# Fitting a minibinder to a copper chaperone

The surface covered by this 89-residue minibinder lay mostly on the β-sheet of a copper chaperone from Ferruginibacter sp. It offered an exposed strand edge, a hydrophobic patch bordered by polar side chains, an acidic loop and part of a helix.

Target sequence: MEILIFKTNLTDAKRIGDIEPSLDIHPDIFHWNVDLNDNDNILRIMTNNIAGEEVENMLLSAGYYCEELK

Starting binder: MIKSKIKFRVTVKLLAIFKLIDVKNGNDWIAFLFESKDAYILNVDDKDAPKGEEVEWYYFDKSEPFDKEEAKKFIKLNYPNLIIIKEEN

Backbone model:
């Protein structure tokens, strides 16, 4: 299992709500959350099989910035 | 002791899931205990709070032992209103 970590512009609960259905239905995402206490609005994805690029594309398709921190 | 926040991809093993209730407001909480190569990682999350709020990540280097029992002690100390209602592996 991996924890993937992304810098985002998900700055509030409304923006998080916009991507929430896409993350909740994904069969390979075990758990996720956004940490709004971090100025980078850190998205953490717990997974076995998802590529960071797939997560980035999901957020970009919803109109949001997403960059995996490596 | 918490040394530094991990902000990059990490391989982990899930050691435990704790389901908890806040006895003052009835909110459901969840906590995840992970082990990485260099750290134990505890995520504590209020499931009934607005998304992005009440999310905490704690990182413990392996200079000290930190198992399920230490995680429960940490939660009890830092979240005195939470009681653990279920533990899963």
């Amino acid at each position: 299992m991996e924890i993937l970590i992304f810098k985002t512009n998900l700055t509030d609960a409304k923006r998080i709500g916009d991507i929430e259905p896409s993350l909740d239905i994904h069969p390979d995402i075990f758990h996720w959350n956004v940490d709004l206490n971090d100025n980078d609005n850190i998205l953490r994805i717990m997974t076995n099989n998802i590529a960071g690029e797939e997560v980035e594309n999901m957020l970009l398709s919803a109109g949001y910035y997403c960059e995996e921190l490596k | 002791m918490i040394k530094s926040k991990i902000k990059f991809r990490v391989t982990v093993k899930l050691l435990a899931i704790f389901k908890l209730i806040d006895v003052k407001n009835g909110n459901d909480w969840i906590a995840f205990l992970f082990e990485s190569k260099d750290a134990y990682i505890l995520n504590v999350d209020d499931k009934d709070a607005p998304k992005g709020e009440e999310v905490e990540w704690y990182y413990f280097d392996k200079s000290e032992p930190f198992d399920k029992e230490e995680a429960k002690k940490f939660i009890k100390l830092n979240y005195p209103n939470l009681i653990i209602i279920k533990e899963e592996n």

All structures and outcomes here were predicted computationally, and none was tested by experiment.

At the start, binder Val10 and Val12 paired backbone to backbone with the target's first strand, while binder Phe34 and Trp57 covered target Ile3 and Met46. Each variant carried mutations in the binder and was compared with the parent, the best design up to that point. Mutations were carried forward only when a variant replaced the parent.

## The N-terminal loop and the strand edge

The first variant, p.Lys7Ile with p.Phe8Gly, left computed binding about the same. Binder Lys7 had formed salt bridges with target Asp38 and Asp40, and binder Phe8 had rested against target Lys70. The isoleucine found no steady partner and the glycine only grazed the target, suggesting that the original contacts were dispensable.

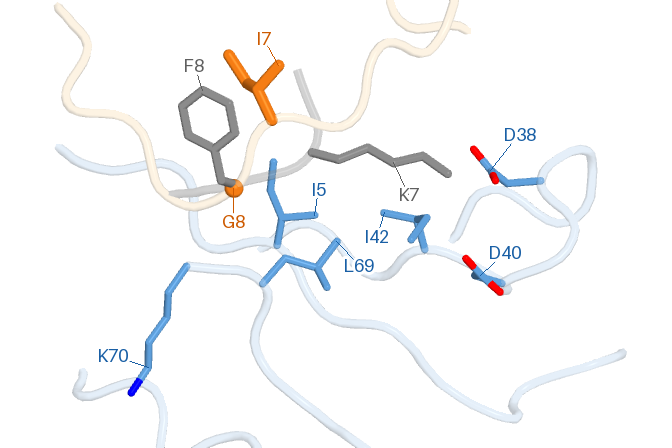
Mutations p.Lys7Ile and p.Phe8Gly near target Asp38, Asp40 and Lys70, with old side chains gray, new ones orange and target residues blue. Here and below, any dashes link polar atoms that lie close in one sampled model; a bond that most other predictions lack is treated as absent in the text.

Pairing p.Lys7Ile with p.Leu77Glu also made little difference in silico. The salt bridges gave way to glancing contacts with target Ile5 and Leu69, while binder position 77, in a helix, had no steady target contact in either form.

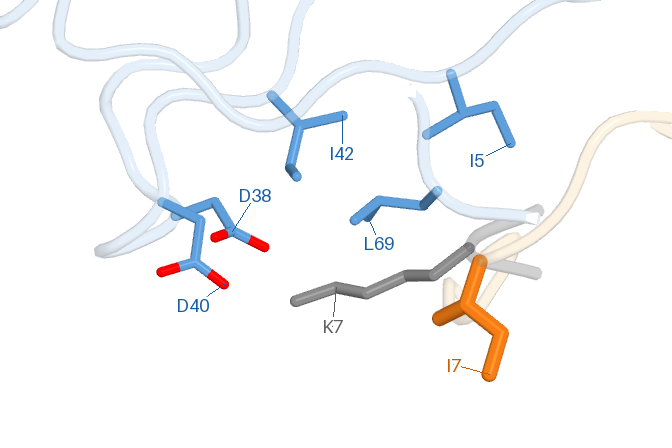
Mutation p.Lys7Ile beside target Ile5, Asp38, Asp40 and Leu69.

With p.Arg9Phe and p.Val12Asn, computed binding fell sharply. Binder Arg9 had paired with target Glu2 and Glu68, and binder Val12 had nestled against target Met1 and Ile3. The variant could not be placed reliably on the target. Lost charge pairing, a polar amide at a hydrophobic site, or both may have been responsible.

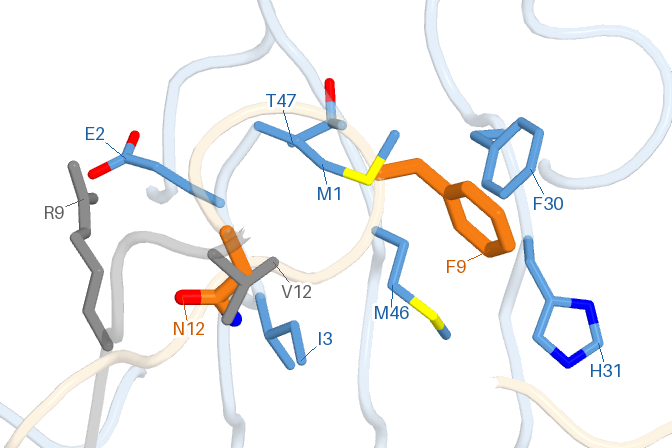
Mutations p.Arg9Phe and p.Val12Asn, overlaid on the parent's pose, with target Met1, Glu2 and Ile3.

The combination of p.Lys7Ile, p.Phe8Gly and p.Asp38Gln roughly matched the parent in predicted binding. Binder positions 7 and 8 kept only faint contacts, including with target Leu69 and Lys70. The binder's own residue 38 had no steady partner before or after.

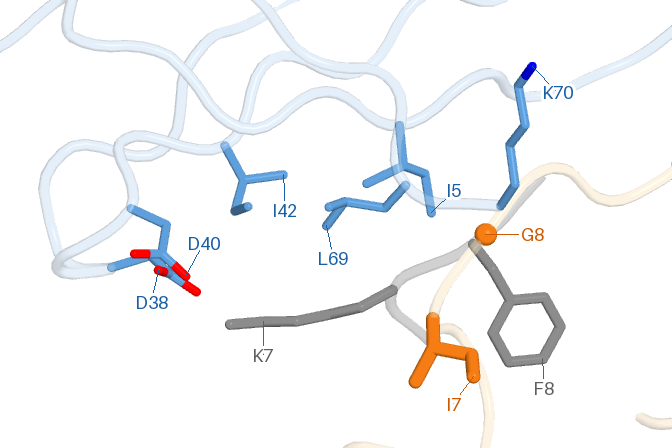
Mutations p.Lys7Ile and p.Phe8Gly with target Asp38, Asp40, Leu69 and Lys70.

## The sheet face and the neighboring helix

Together, p.Asp45Asn and p.Tyr59Glu gave a poorer predicted binder. Binder residue 45 kept its hydrogen bond to target Asn33, while binder residue 59 lost a marginal contact with target Arg44. These small differences did not readily explain the decline.

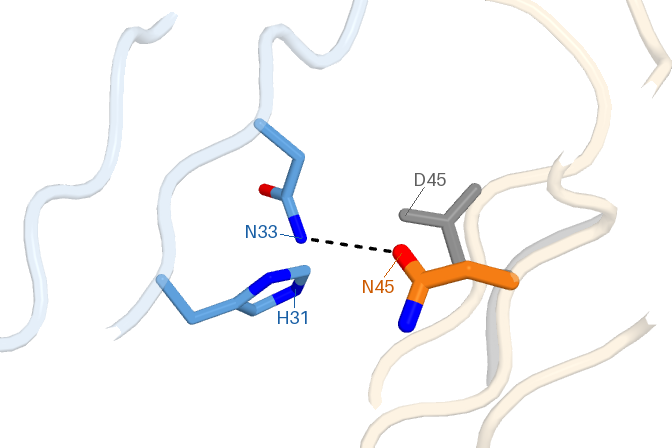
Mutation p.Asp45Asn beside target His31 and Asn33.

A variant carrying p.Lys7Thr, p.Ile41Leu and p.Lys51Gln underperformed in silico. Binder Gln51 lay against target Ile16 and Trp32 but lacked the lysine's salt bridge to target Glu20. Binder Thr7 gave up the bridges to the acidic loop, and residue 41 still only brushed target Ile3. Binder Trp57 also lost its packing against target Asn33, so no single cause stood out.

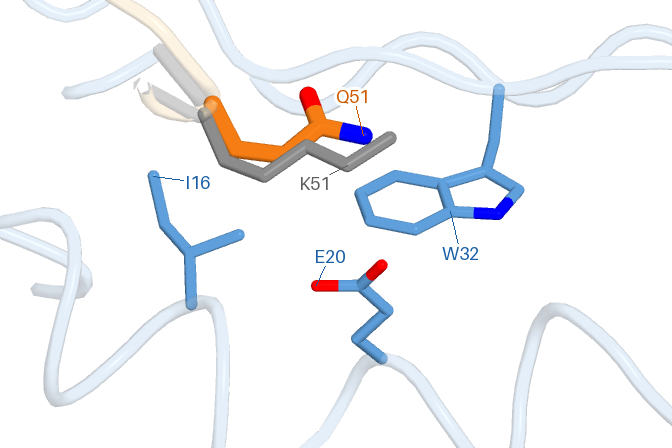
Mutation p.Lys51Gln among target Ile16, Glu20 and Trp32.

Introducing p.Thr11Ile and p.Leu14Glu sent computed binding far down. Binder residue 11 stayed peripheral, but residue 14 left target Phe30 for Met1 and the whole binder shifted. Binder Phe32 lost that ring too, and binder Lys7 lost its salt bridges. A carboxylate was plausibly a poor substitute for leucine against an aromatic surface, though it was not tested alone.

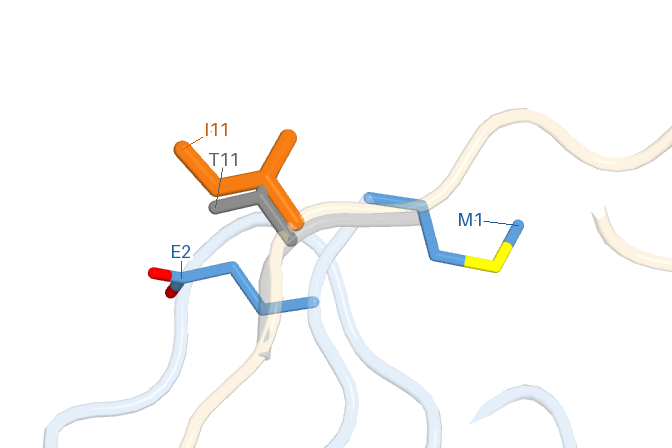
Mutation p.Thr11Ile next to target Met1 and Glu2.

Predicted binding held steady with p.Ile6Glu, p.Val10Arg and p.Phe34Leu. Binder residue 6 remained marginal. Binder Arg10 lost valine's packing against target Ile3 but kept the backbone hydrogen bond, which many side chains can support. Binder Leu34 gave up target Met1 yet still covered Ile3 and Met46, so a smaller hydrophobic residue seemed sufficient.

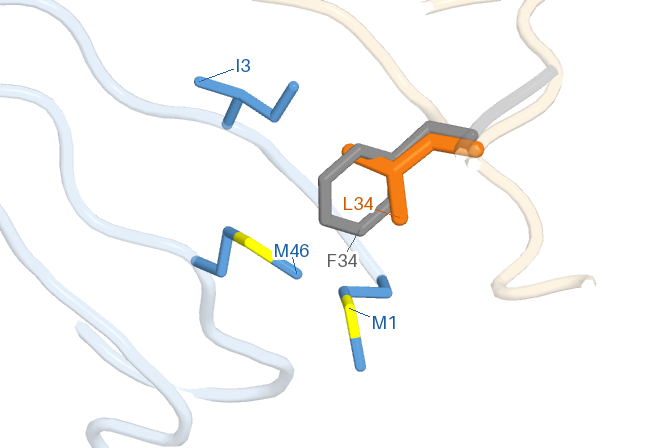
Mutation p.Phe34Leu with target Met1, Ile3 and Met46.

The variant with p.Lys7Phe and p.Lys51Leu was expected to be a stronger binder and became the parent. Binder Leu51 traded the salt bridge to target Glu20 for broader packing along the target helix, against Ala13, Ile16 and Glu20. Binder Phe7 lost the lysine's bridges and only skimmed target Ile5 and Leu69. Better nonpolar coverage may have helped, but neither mutation was tried alone.

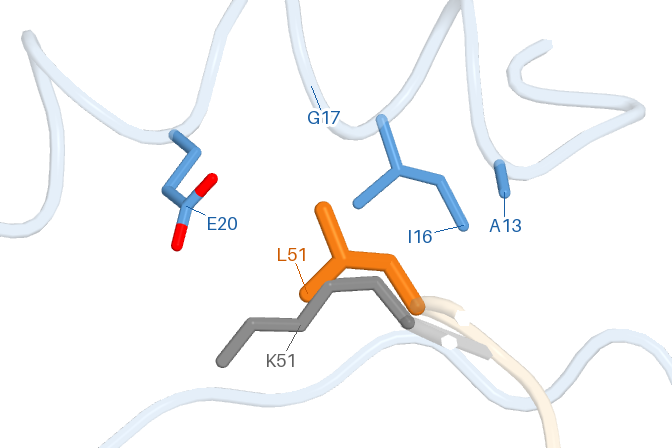
Mutation p.Lys51Leu alongside target Ala13, Ile16, Gly17 and Glu20.

Adding p.Ser4Asn and p.Asp45Glu raised computed binding, and both were kept in a new parent. Binder Asn4 lightly touched target Asp35, where serine had made no steady contact. Binder Glu45 retained the hydrogen bonds to target His31 and Asn33 that aspartate had made in the preceding parent, while binder Asn43 lost its bond to that histidine. The longer side chain perhaps offered better geometry, but the contacts gave no clear explanation.

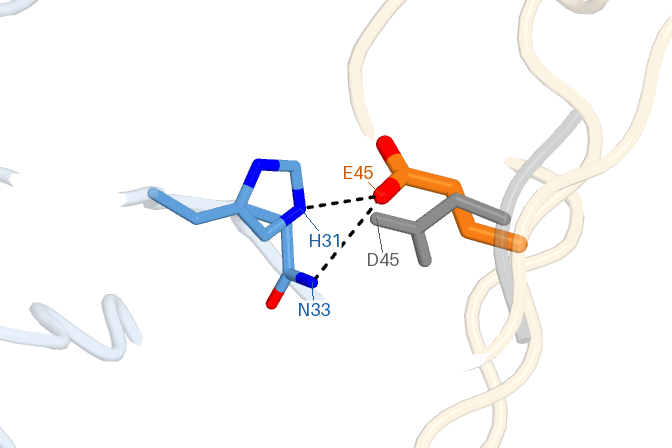
Mutation p.Asp45Glu beside target His31 and Asn33.

## The glutamate pair and the hydrophobic patch

Combining p.Arg9Glu with p.Phe34Gly produced a far poorer predicted binder, with no dependable binding arrangement. One mutation put a negative charge where arginine had bridged target Glu2 and Glu68. The other removed the ring covering target Met1, Ile3 and Met46. Either repulsion or lost packing could have undone the interface.

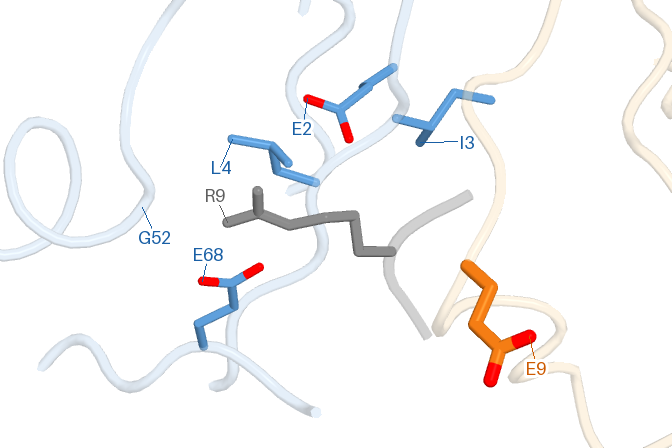
Mutation p.Arg9Glu, overlaid on the parent's pose, near target Glu2, Leu4 and Glu68.

With p.Arg9Leu, p.Leu14Asp and p.Phe32Arg, computed binding again dropped steeply, and the binder's position became uncertain. Leucine could not replace the arginine's salt bridges, and two hydrophobic partners of target Phe30 were now charged. Every replacement of binder Arg9 had ended this way, which suggested an anchoring role, although each came with other interface mutations.

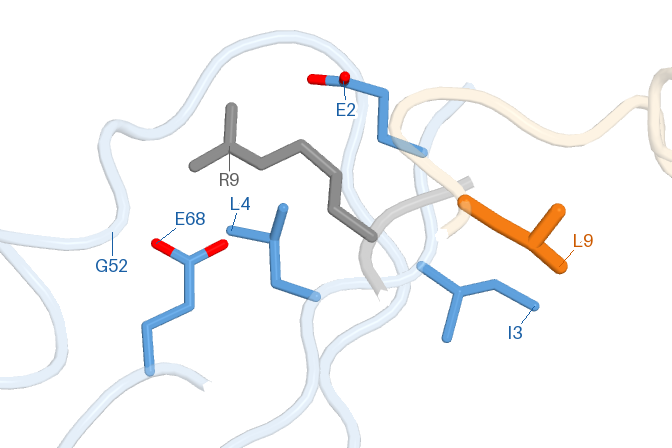
Mutation p.Arg9Leu, overlaid on the parent's pose, with target Glu2, Leu4 and Glu68.

The set p.Phe32Met, p.Glu45Tyr and p.Leu51Met underperformed badly in silico. Binder Met32 preserved contact with target Phe30 and His31, and binder Met51 touched target Ile16 and Glu20 instead of Ala13 and Ile16. Binder Tyr45 leaned on target His31 but made neither of glutamate's hydrogen bonds. That loss was a likely contributor, even though binder Asn43 regained its bond to the histidine.

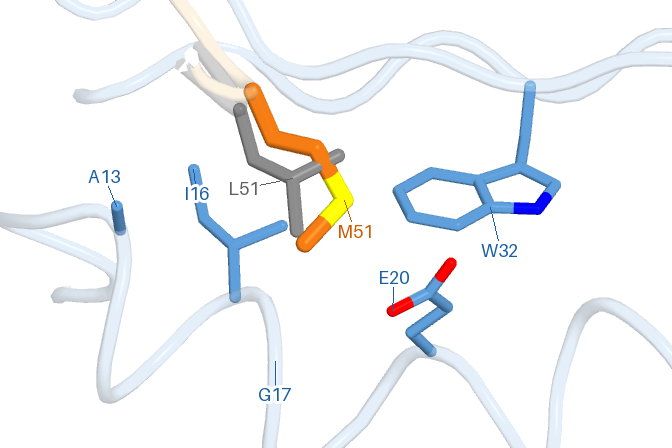
Mutation p.Leu51Met among target Ala13, Ile16 and Glu20.

## The acidic loop and its surroundings

Computed binding was essentially unchanged by p.Ile6Lys with p.Val10Thr. Binder Ile6 had lain against target Asp38 and Ile42; lysine kept the latter contact and formed salt bridges with target Asp38 and Asp40. Binder Thr10 held the backbone bond to target Ile3 without valine's packing. The effects may have been small, or may have canceled.

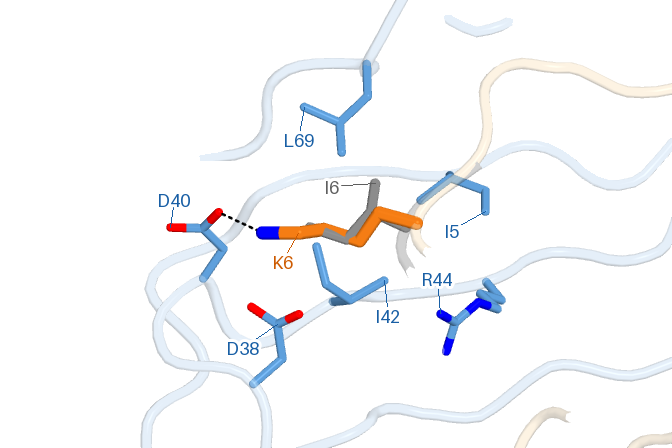
Mutation p.Ile6Lys near target Asp38, Asp40 and Ile42.

A variant with p.Phe7Tyr and p.Gly52Ala was expected to be a much weaker binder. Binder Phe7, by now settled against target Ile3 and Ile5, gave way to a tyrosine that instead touched target Ile42 and hydrogen-bonded to target Asp38. Binder Ala52 contacted target Leu36 but lost glycine's backbone bond to it. Glycine allows backbone angles that alanine disfavors, so this loop may have needed that freedom, although the tyrosine could also have contributed.

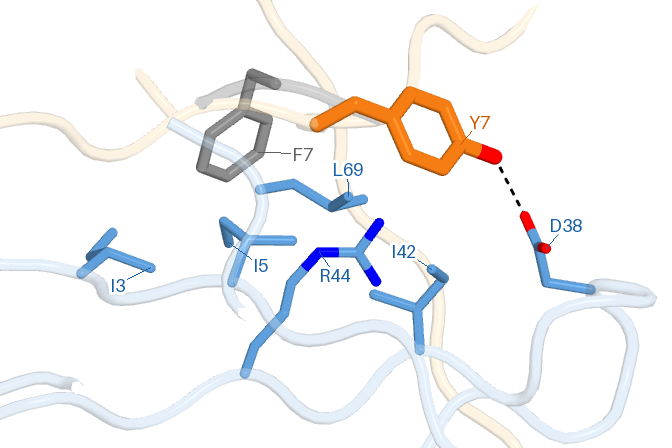
Mutation p.Phe7Tyr with target Ile3, Ile5, Asp38 and Ile42.

The pair p.Ile6Lys and p.Leu51Lys came out level with the parent in silico. Binder Lys6 again bridged the acidic loop, while binder Lys51 lost target Ala13 and recovered its salt bridge to target Glu20. In this setting, either lysine or leucine seemed acceptable against the helix.

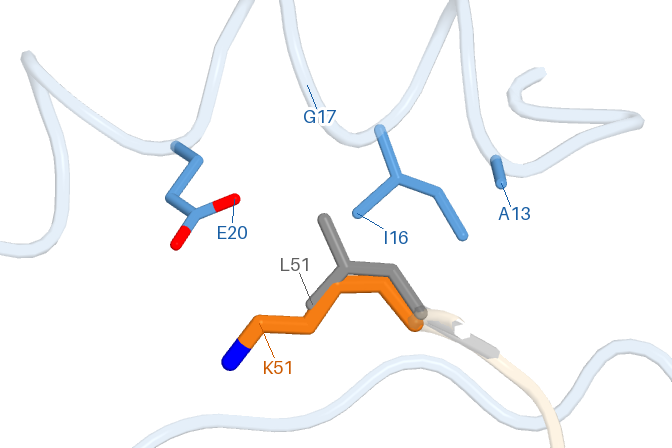
Mutation p.Leu51Lys alongside target Ala13, Ile16 and Glu20.

Bringing together p.Phe8Tyr, p.Ile41Leu and p.Val55Phe lowered computed binding greatly. Binder Tyr8 kept the contacts with target Leu69 and Lys70, and binder Leu41 just reached target Ile3. Binder Phe55 spread beyond target Asn33 onto Val34 and Asp35, while binder Trp57 and Leu51 lost packing against target Asn33 and Ala13, respectively. The larger ring may have crowded the interface.

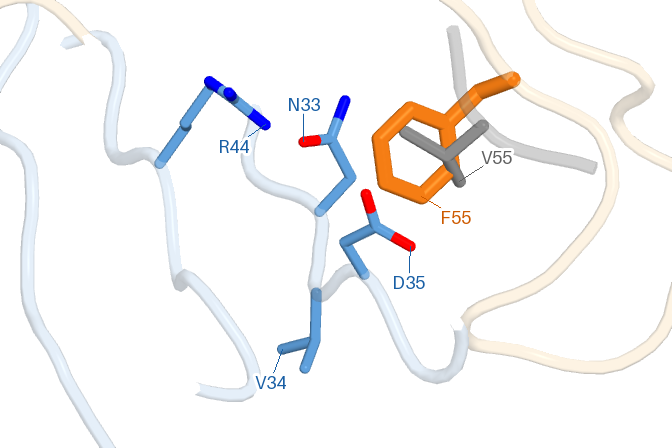
Mutation p.Val55Phe beside target Asn33, Val34, Asp35 and Arg44.

The variant with p.Ile6Lys, p.Phe8Gly and p.Lys86Glu outperformed the parent in silico and replaced it. Binder Lys6 bridged target Asp38 and Asp40 and rested on target Ile42 and Leu69. Binder Gly8 largely released target Leu69 and Lys70, binder Ile41 gained packing against target Ile3, and binder residue 86 still had no steady partner. Since p.Ile6Lys and p.Phe8Gly had each appeared in neutral variants, the gain may have depended on their combination or on p.Lys86Glu.

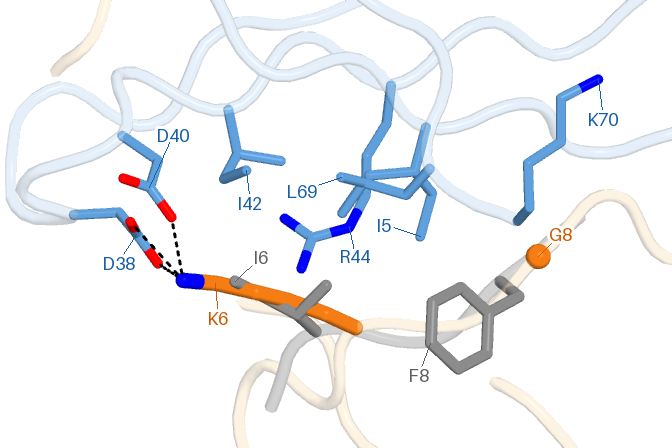
Mutations p.Ile6Lys and p.Phe8Gly among target Asp38, Asp40, Ile42, Leu69 and Lys70.

## The interface as a whole

That variant was the best overall, a far better predicted binder than the start, with a confidently modeled interface. It carried p.Ser4Asn, p.Ile6Lys, p.Lys7Phe, p.Phe8Gly, p.Asp45Glu, p.Lys51Leu and p.Lys86Glu.

Final binder: MIKNKKFGRVTVKLLAIFKLIDVKNGNDWIAFLFESKDAYILNVEDKDAPLGEEVEWYYFDKSEPFDKEEAKKFIKLNYPNLIIIEEEN

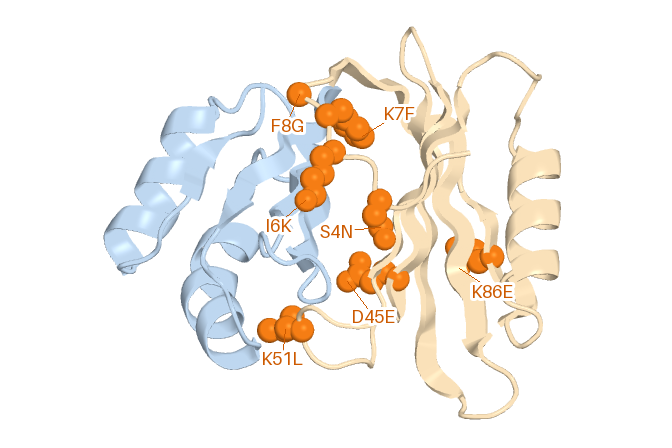
The final complex, with the target pale blue, the binder pale orange and side chains that differ from the start as orange spheres.

Because mutations always came in groups, the preferences at single positions remained inferences. The predictions favored a binder with Arg9 facing target Glu2 and Glu68, and with positions 10 and 12 paired to the target's strand edge. They favored hydrophobic side chains at binder positions 12, 14, 32, 34 and 57, covering target Met1, Ile3, Phe30 and Met46.

Around that center, the favored binder placed Glu45 at target His31 and Asn33, Gly52 at the backbone of target Leu36, and a compact Val55 over target Asn33. Its Leu51 met the helix, its Lys6 the acidic loop, and its Phe7 the first strand. Binder position 8 and the side chain at 10 allowed more freedom.

The predictions argued against variants that replaced binder Arg9, put polar or charged residues at 12 or 14, stripped the side chain from 34, added bulky rings at 45 or 55, or sacrificed the backbone hydrogen bond at 52.